Client: The target is ferroxidase from Komagataella: MLTQLLSRHIKRRNLSNRANIIYRHYSIGSTTDGRIISQEIKDLPLGKYHHAADSTLENMTEDLERFFENNSLDTCDVEYTSGILSLQIPKLGDYVINKQPPNKQIWLSSPLSGPKRFDYYRGLWIDSRTIDSAGQITNVLENTLHDLLAKEVSKGTGLPFQFNK

The starting minibinder is: QPPLPDPGVQEDFLEFYAEAEPYFSPAKKRRLDREYRRNGGVTLRLYFRLLHAIVRVRRALRDGRLEELLREDGRQ

The two are predicted to dock like this:
Amino acid sequence: MLTQLLSRHIKRRNLSNRANIIYRHYSIGSTTDGRIISQEIKDLPLGKYHHAADSTLENMTEDLERFFENNSLDTCDVEYTSGILSLQIPKLGDYVINKQPPNKQIWLSSPLSGPKRFDYYRGLWIDSRTIDSAGQITNVLENTLHDLLAKEVSKGTGLPFQFNK
Amino acid sequence: QPPLPDPGVQEDFLEFYAEAEPYFSPAKKRRLDREYRRNGGVTLRLYFRLLHAIVRVRRALRDGRLEELLREDGRQ
């Protein structure tokens, strides 16, 4: 099944690249979980999304690398490659944090807190659960990707950790 | 578990699958295919199973441990 789907995907992608055929984009009025998104998120250009997401994940990787090195945490590892940040903390397990361009999101798989999705809002990556059905945002500073991960890294290493502000 | 409704997420999944599939054992491919069929599409759990598998492949290539990865994959 997946091998057949891959063959069809490559063929369809090539047709899109060669012809004036454009894949239908998702409606701006919904996300993968069916929530209505705010106009600010709808208006985020894809190029700005990529820049913000790559900058965020690259900077997080650098901060984590420095933290592990400075504290001699030789069994921890972090790497950002081709849109996927991988983070290993032996006491917790494996993290994956990835760009999700179709939704202009960052997705997190945490061994501690489970799957999370983050929207870009005013320079912050906020937990998509903080955006209500009308697109209103509450408790922004308490529900960011940075705060969640800093708390979990601190717990898993037993050392205080904060990302650069 | 309902599959994710966004067509762009399905395309993204297939791009990641294409990256890692040459390094998957036949058994791994069958397990991923079975989960896809069971769910009727790409679910959040299946999506992250693939991403975690990609990370293991990328690490094995970085560290020169691809044979070890393939041996482990074939046992599971």
């Amino acid at each position: 099944m997946l091998t057949q789907l891959l063959s069809r995907h490559i063929k369809r992608r090539n047709l899109s690249n060669r012809a004036n055929i454009i894949y239908r984009h998702y409606s701006i009025g919904s996300t993968t979980d069916g929530r209505i998104i705010s106009q600010e998120i709808k208006d985020l250009p894809l190029g700005k999304y990529h820049h913000a997401a790559d900058s965020t994940l690259e900077n997080m990787t650098e901060d984590l690398e420095r933290f592990f090195e400075n504290n001699s945490l030789d069994t921890c590892d972090v790497e950002y490659t081709s849109g996927i940040l991988s983070l290993q903390i032996p006491k917790l397990g494996d993290y994956v944090i990835n760009k999700q361009p179709p939704n202009k999101q960052i997705w997190l798989s945490s061994p501690l807190s489970g799957p999370k999705r983050f929207d870009y809002y005013r320079g912050l990556w906020i937990d998509s659960r903080t955006i209500d059905s009308a697109g209103q945002i509450t408790n922004v500073l308490e529900n960011t990707l940075h705060d969640l991960l800093a708390k979990e890294v601190s717990k898993g290493t037993g050392l205080p950790f904060q990302f650069n502000k | 578990q309902p599959p994710l409704p966004d067509p762009g997420v399905q395309e993204d999944f297939l791009e990641f699958y294409a990256e890692a599939e040459p390094y998957f054992s036949p058994a791994k491919k069958r397990r991923l295919d079975r989960e896809y069929r069971r769910n009727g599409g790409v679910t959040l759990r299946l999506y992250f199973r693939l991403l975690h598998a990609i990370v293991r492949v990328r690490r094995a290539l970085r560290d020169g441990r691809l044979e070890e990865l393939l041996r482990e994959d074939g046992r599971q």

Consultant: Every structure and binding effect discussed here is a computational prediction, not a measurement.

Client: Binder Arg62 forms salt bridges with target Asp77 and Glu79. How does changing Arg62 to His alter the interaction?

Consultant: The predicted interaction is greatly diminished, with no reliable bound arrangement. Histidine is shorter and mostly uncharged, so it probably cannot satisfy that acidic pair.

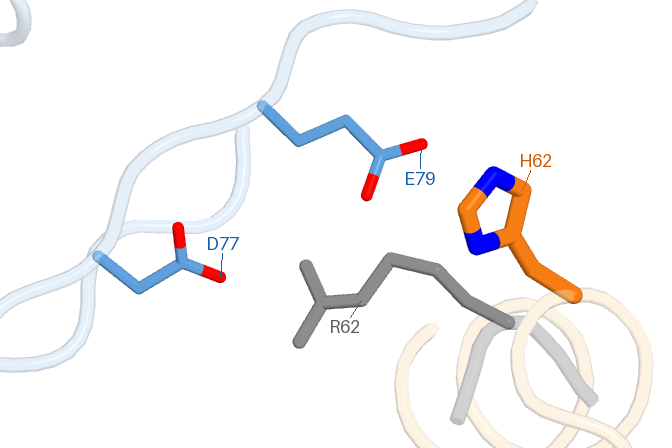
Arg62 to His beside target Asp77 and Glu79, with the old side chain gray, the new one orange and target residues blue. These views use one predicted model apiece and draw its polar contacts as dashes; the discussion ignores those that don't recur across predictions.

Client: Binder Asp12 grazes target Gln100, and Leu51 rests against target Val96 and Asn98. Does binding survive Asp12 to Glu with Leu51 to Asp?

Consultant: No, it is predicted to weaken sharply, leaving the binder's placement uncertain. Burying a charge against valine is the likelier problem, though the two changes aren't separated.

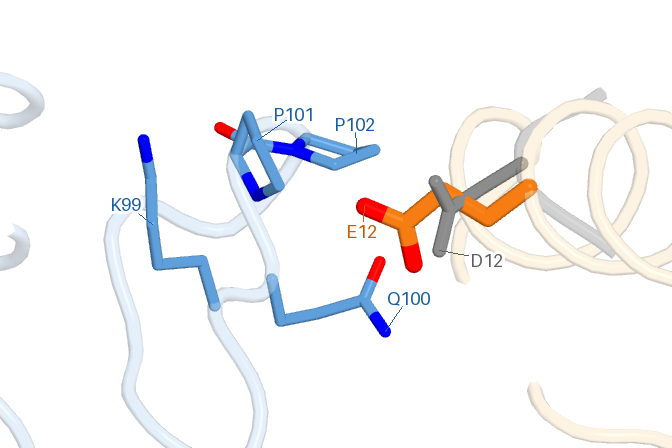
Asp12 to Glu, overlaid on the parent's pose, near target Lys99, Gln100, Pro101 and Pro102.

Client: Binder Arg58 lies against target Thr81 and hydrogen-bonds to its backbone. Does Arg58 to Leu reduce affinity?

Consultant: Yes, computed affinity falls steeply, and no convincing complex emerges. Leucine cannot donate a side-chain hydrogen bond, which may be what secures this spot.

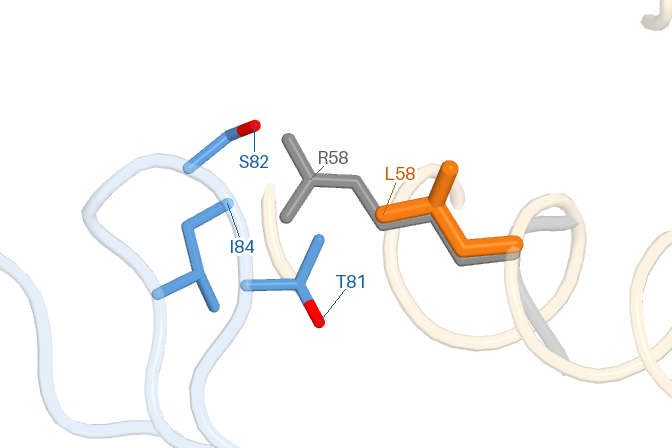
Arg58 to Leu, overlaid on the parent's pose, near target Thr81, Ser82 and Ile84.

Client: Binder Phe48 sits on target Trp107, Leu108 and Ser109, while Arg59 touches and hydrogen-bonds to target Gln88. Would Phe48 to Asn with Arg59 to Gln strengthen the grip?

Consultant: No, the modelled grip is far weaker, with no dependable fit. Asparagine gives up a broad nonpolar surface and glutamine has less reach than arginine, so either could be responsible.

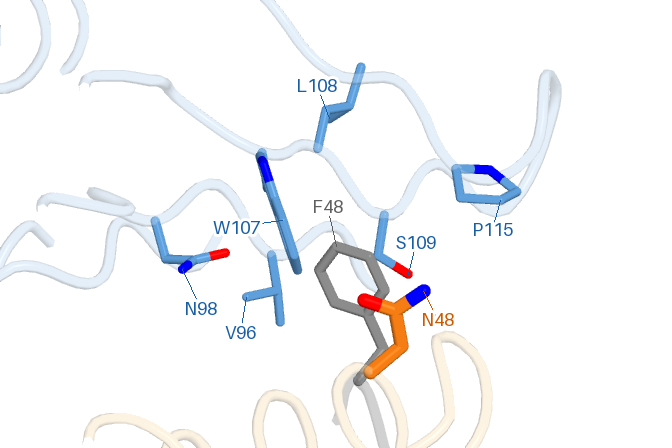
Phe48 to Asn, overlaid on the parent's pose, near target Trp107, Leu108 and Ser109.

Client: Would binder Leu51 to Tyr alone, at the contact with target Val96 and Asn98, tighten or loosen the grip?

Consultant: Loosen it greatly, by prediction, and the binder finds no settled position. Tyrosine's bulky ring and hydroxyl probably don't fit a space that suits leucine.

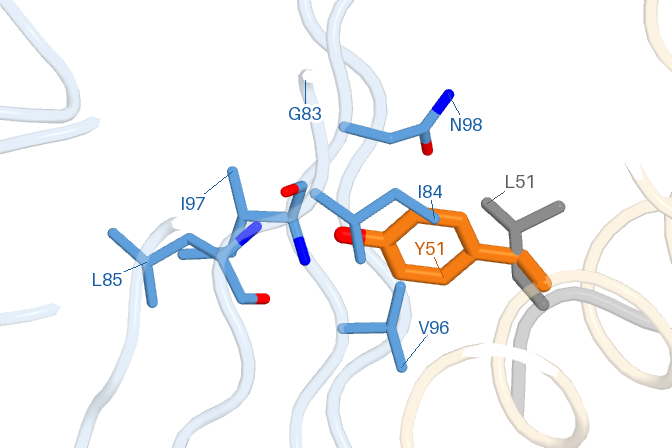
Leu51 to Tyr, overlaid on the parent's pose, near target Ile84, Val96 and Asn98.

Client: I'm considering ordering Glu15 to Lys with Leu51 to Asn. Binder Glu15 touches and hydrogen-bonds to target His9 and pairs with target Arg13; Leu51 meets target Val96 and Asn98. Better or worse than the parent sequence?

Consultant: Much worse; predicted binding drops and the docking is uncertain. Lysine may repel target Arg13, and asparagine removes nonpolar contact. Blame is unresolved, but the Asp, Tyr and Asn variants together suggest position 51 wants a compact hydrophobic residue.

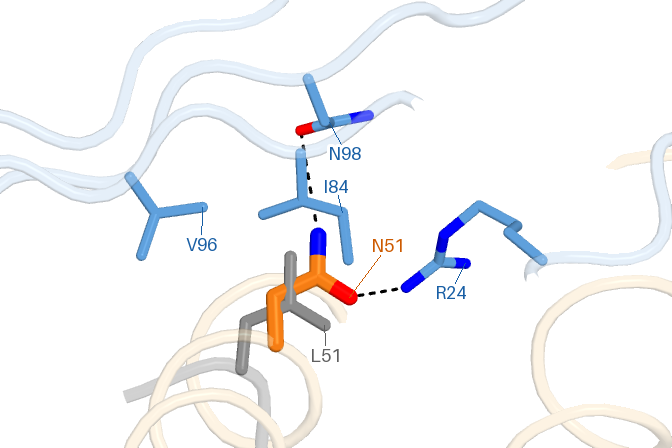
Leu51 to Asn near target Ile84, Val96 and Asn98.

Client: Binder Leu32 only brushes target Leu2, and Arg62 bridges target Asp77 and Glu79. What do Leu32 to Met and Arg62 to Tyr do to the interaction?

Consultant: The computed interaction is severely diminished, with no trustworthy complex. Tyrosine, like histidine, lacks arginine's steady positive charge, a plausible cause, although methionine may contribute.

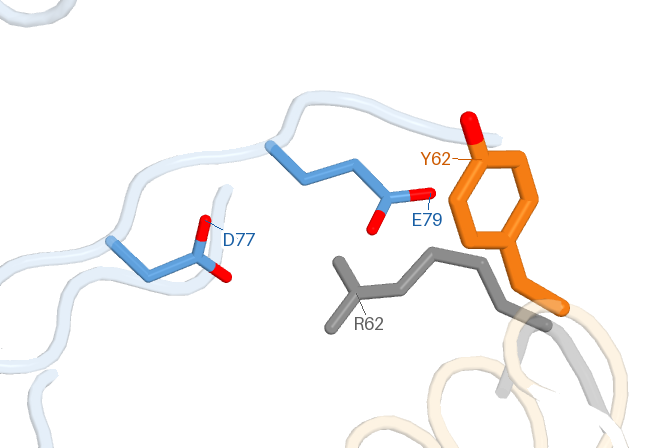
Arg62 to Tyr, overlaid on the parent's pose, beside target Asp77 and Glu79.

Client: Does binding stay intact with binder Phe48 to Met, where the ring covers target Trp107, Leu108 and Ser109?

Consultant: No, it weakens in the prediction. Methionine keeps those neighbors and adds target Val96, while binder His52 now presses on target Ser109. Despite the added contacts, a flexible chain probably fills this site less well than a flat ring.

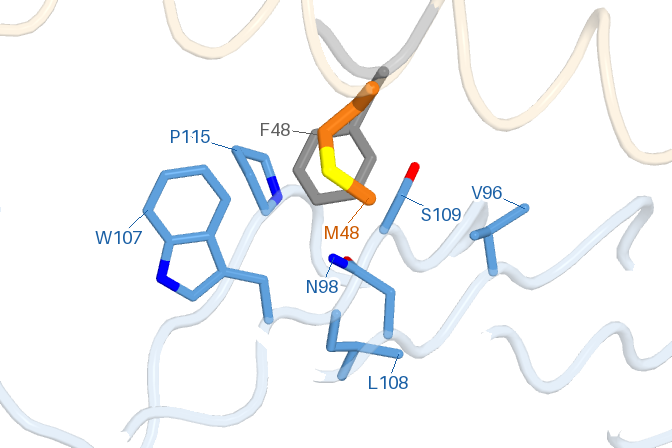
Phe48 to Met near target Val96, Trp107, Leu108 and Ser109.

Client: Binder Tyr47 hydrogen-bonds to target Asn98 and Gln100 and leans on target Trp107. Does Tyr47 to Leu lower affinity?

Consultant: Yes, expected affinity decreases greatly, and the binding arrangement becomes unclear. Leucine has neither the hydroxyl nor the aromatic ring, and both may matter.

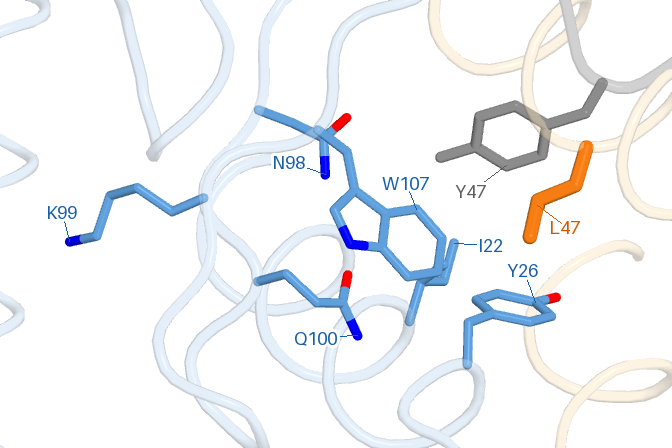
Tyr47 to Leu near target Asn98, Gln100 and Trp107.

Client: Binder Glu11 touches target His9 and forms a salt bridge with target Arg12; Leu44 contacts target Trp107 and Pro115. Would Glu11 to Arg with Leu44 to Glu strengthen the hold?

Consultant: Yes, predicted binding strengthens, and this becomes the parent sequence. Glu44 keeps target Pro115 and gains a salt bridge with target Arg117, while Arg11 has no consistent partner. Binder Val9 leaves target Trp107, and binder Leu14 leaves target Leu5. The new charge pair is a plausible explanation, but neither change is isolated.

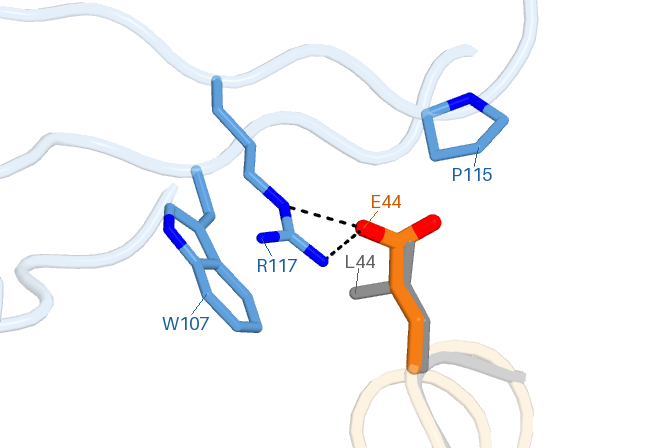
Leu44 to Glu near target Trp107, Pro115 and Arg117.

Client: Binder Asp6 now skims target Ser27, Thr32, Pro102 and Asn103, and Glu44 holds target Pro115 and Arg117. Would Asp6 to Phe with Glu44 to Asp tighten or loosen things?

Consultant: Loosen them, in the model. Phe6 lies against target Thr31, Asn103 and Trp107, and Asp44 keeps both partners, salt bridge included. Binder Leu14, Tyr47 and Arg59 gain contacts with target Leu5, Asn98 and Ser86, respectively. The contacts don't explain the decline.

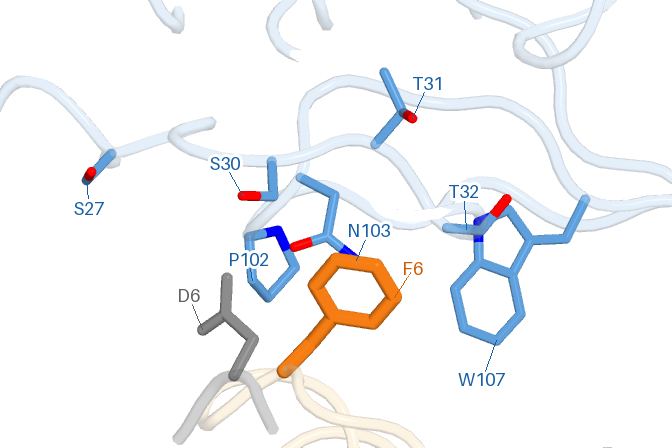
Asp6 to Phe near target Thr31, Asn103 and Trp107.

Client: Suppose I order binder Glu44 to Thr alone, replacing the residue that touches target Pro115 and pairs with target Arg117. Better or worse than the parent sequence?

Consultant: Worse; computed binding drops. Threonine hydrogen-bonds to target Arg117 but loses the salt bridge and the proline contact. That suggests glutamate's charge and reach are useful here.

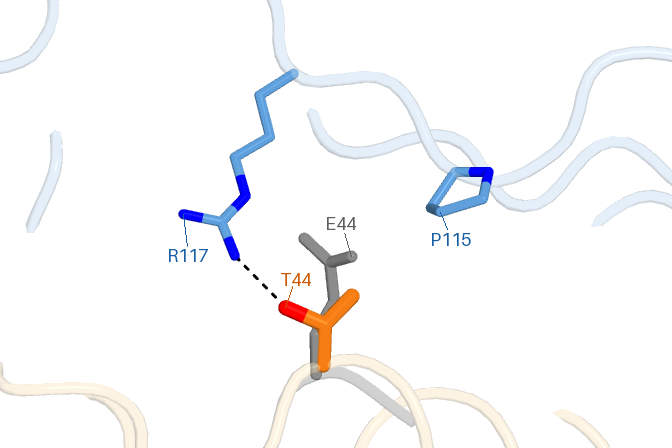
Glu44 to Thr beside target Pro115 and Arg117.

Client: Binder Ala18 touches target Leu6. How does Ala18 to Met affect the interaction?

Consultant: The predicted interaction is essentially unaltered, so the parent sequence stays. Methionine reaches target Leu6, His9 and Ile10, but binder Glu15 loses its hydrogen bond to target His9. The gain and loss may cancel.

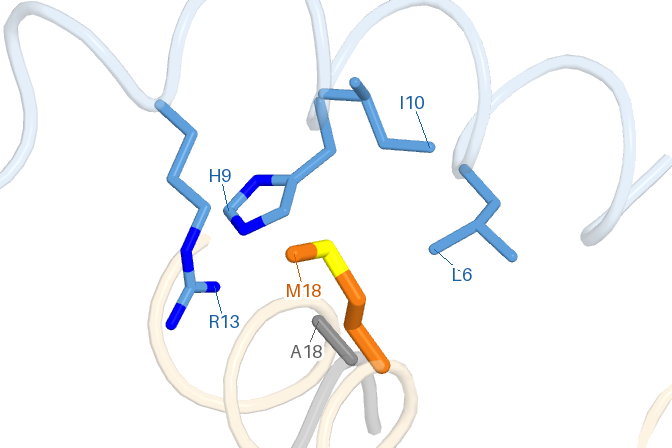
Ala18 to Met near target Leu6, His9, Ile10 and Arg13.

Client: Binder Phe16 rests on target Ile84. Does binding survive Phe16 to Arg?

Consultant: Yes, and it is predicted to improve, making this the parent sequence. Arginine keeps the Ile84 contact and hydrogen-bonds to the backbone of target Lys99. Binder Val9 gains target Gln100, though binder Glu15 parts from target His9. Arginine's long stem probably preserves the packing while its tip adds a polar anchor.

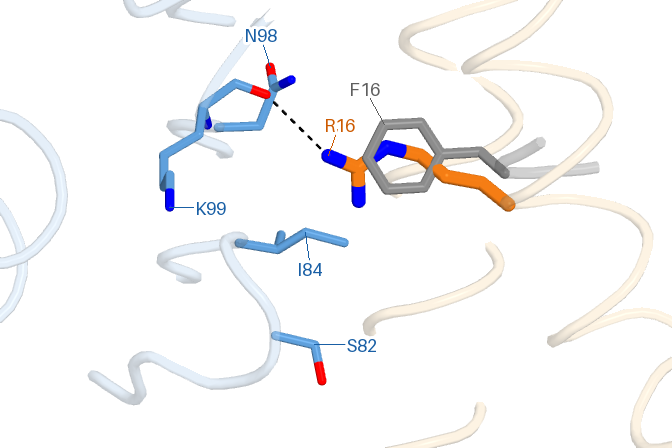
Phe16 to Arg near target Ile84, Asn98 and Lys99.

Client: Binder Glu15 forms a salt bridge with target Arg13, and Phe48 covers target Trp107, Leu108 and Ser109. Does Glu15 to Tyr with Phe48 to Met reduce affinity?

Consultant: Yes, modelled affinity decreases. Tyr15 touches target Arg13 without a salt bridge, and Met48 trades target Leu108 for Val96. Binder Asp33 gains packing against target Leu2, but binder Arg16 loses its backbone bond and binder Glu44 leaves target Pro115. Met48 was unfavorable alone, so tyrosine's share is unclear.

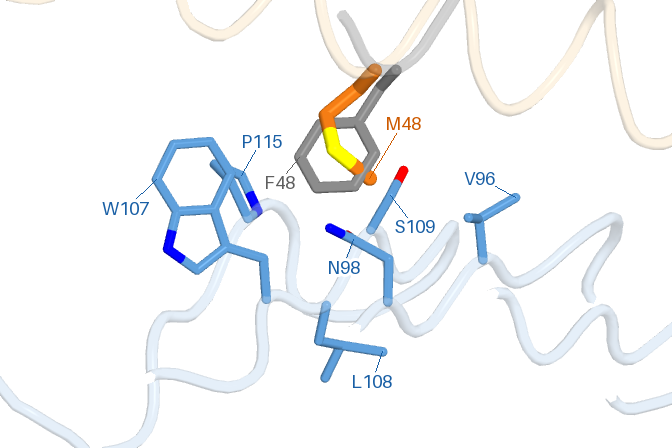
Phe48 to Met near target Val96, Trp107, Leu108 and Ser109.

Client: Which design is best overall?

Consultant: The one carrying Glu11 to Arg, Phe16 to Arg and Leu44 to Glu. It is predicted to bind far better than the start, with a confidently modelled interface in which binder Arg11 now touches target His9.

Its sequence is: QPPLPDPGVQRDFLERYAEAEPYFSPAKKRRLDREYRRNGGVTERLYFRLLHAIVRVRRALRDGRLEELLREDGRQ

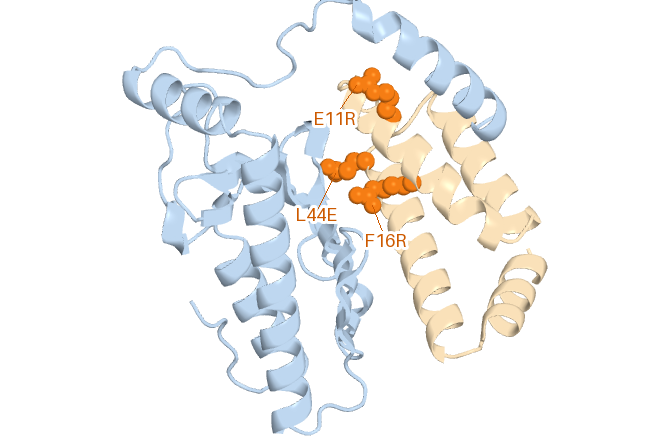
The whole final complex, with the target pale blue, the binder pale orange and side chains that differ from the start as orange spheres.

Client: What does this target want from a binder?

Consultant: The predictions favor a closely fitted third helix against the target's strands. That means aromatic Tyr47 and Phe48 by target Trp107, with the tyrosine hydrogen-bonding to target Gln100, and compact, hydrophobic Leu51 on target Val96 and Asn98.

Around that core, they favor long, charged side chains: binder Glu44 for target Arg117, binder Arg62 for target Asp77 and Glu79, and binder Arg58 and Arg16 for the backbone at target Thr81 and Lys99. Binder Glu15 and Arg59 also seem worth keeping, though neither is changed alone in any round. Binder Asp33, Tyr36 and Arg37 hold the target's N-terminus, but their importance is untested.

The predictions argue against removing the rings at binder positions 47 and 48, putting bulky or polar residues at 51, or neutralizing 44, 58 or 62. Extra contacts alone, as with Met18 or Met48, bring no predicted gain.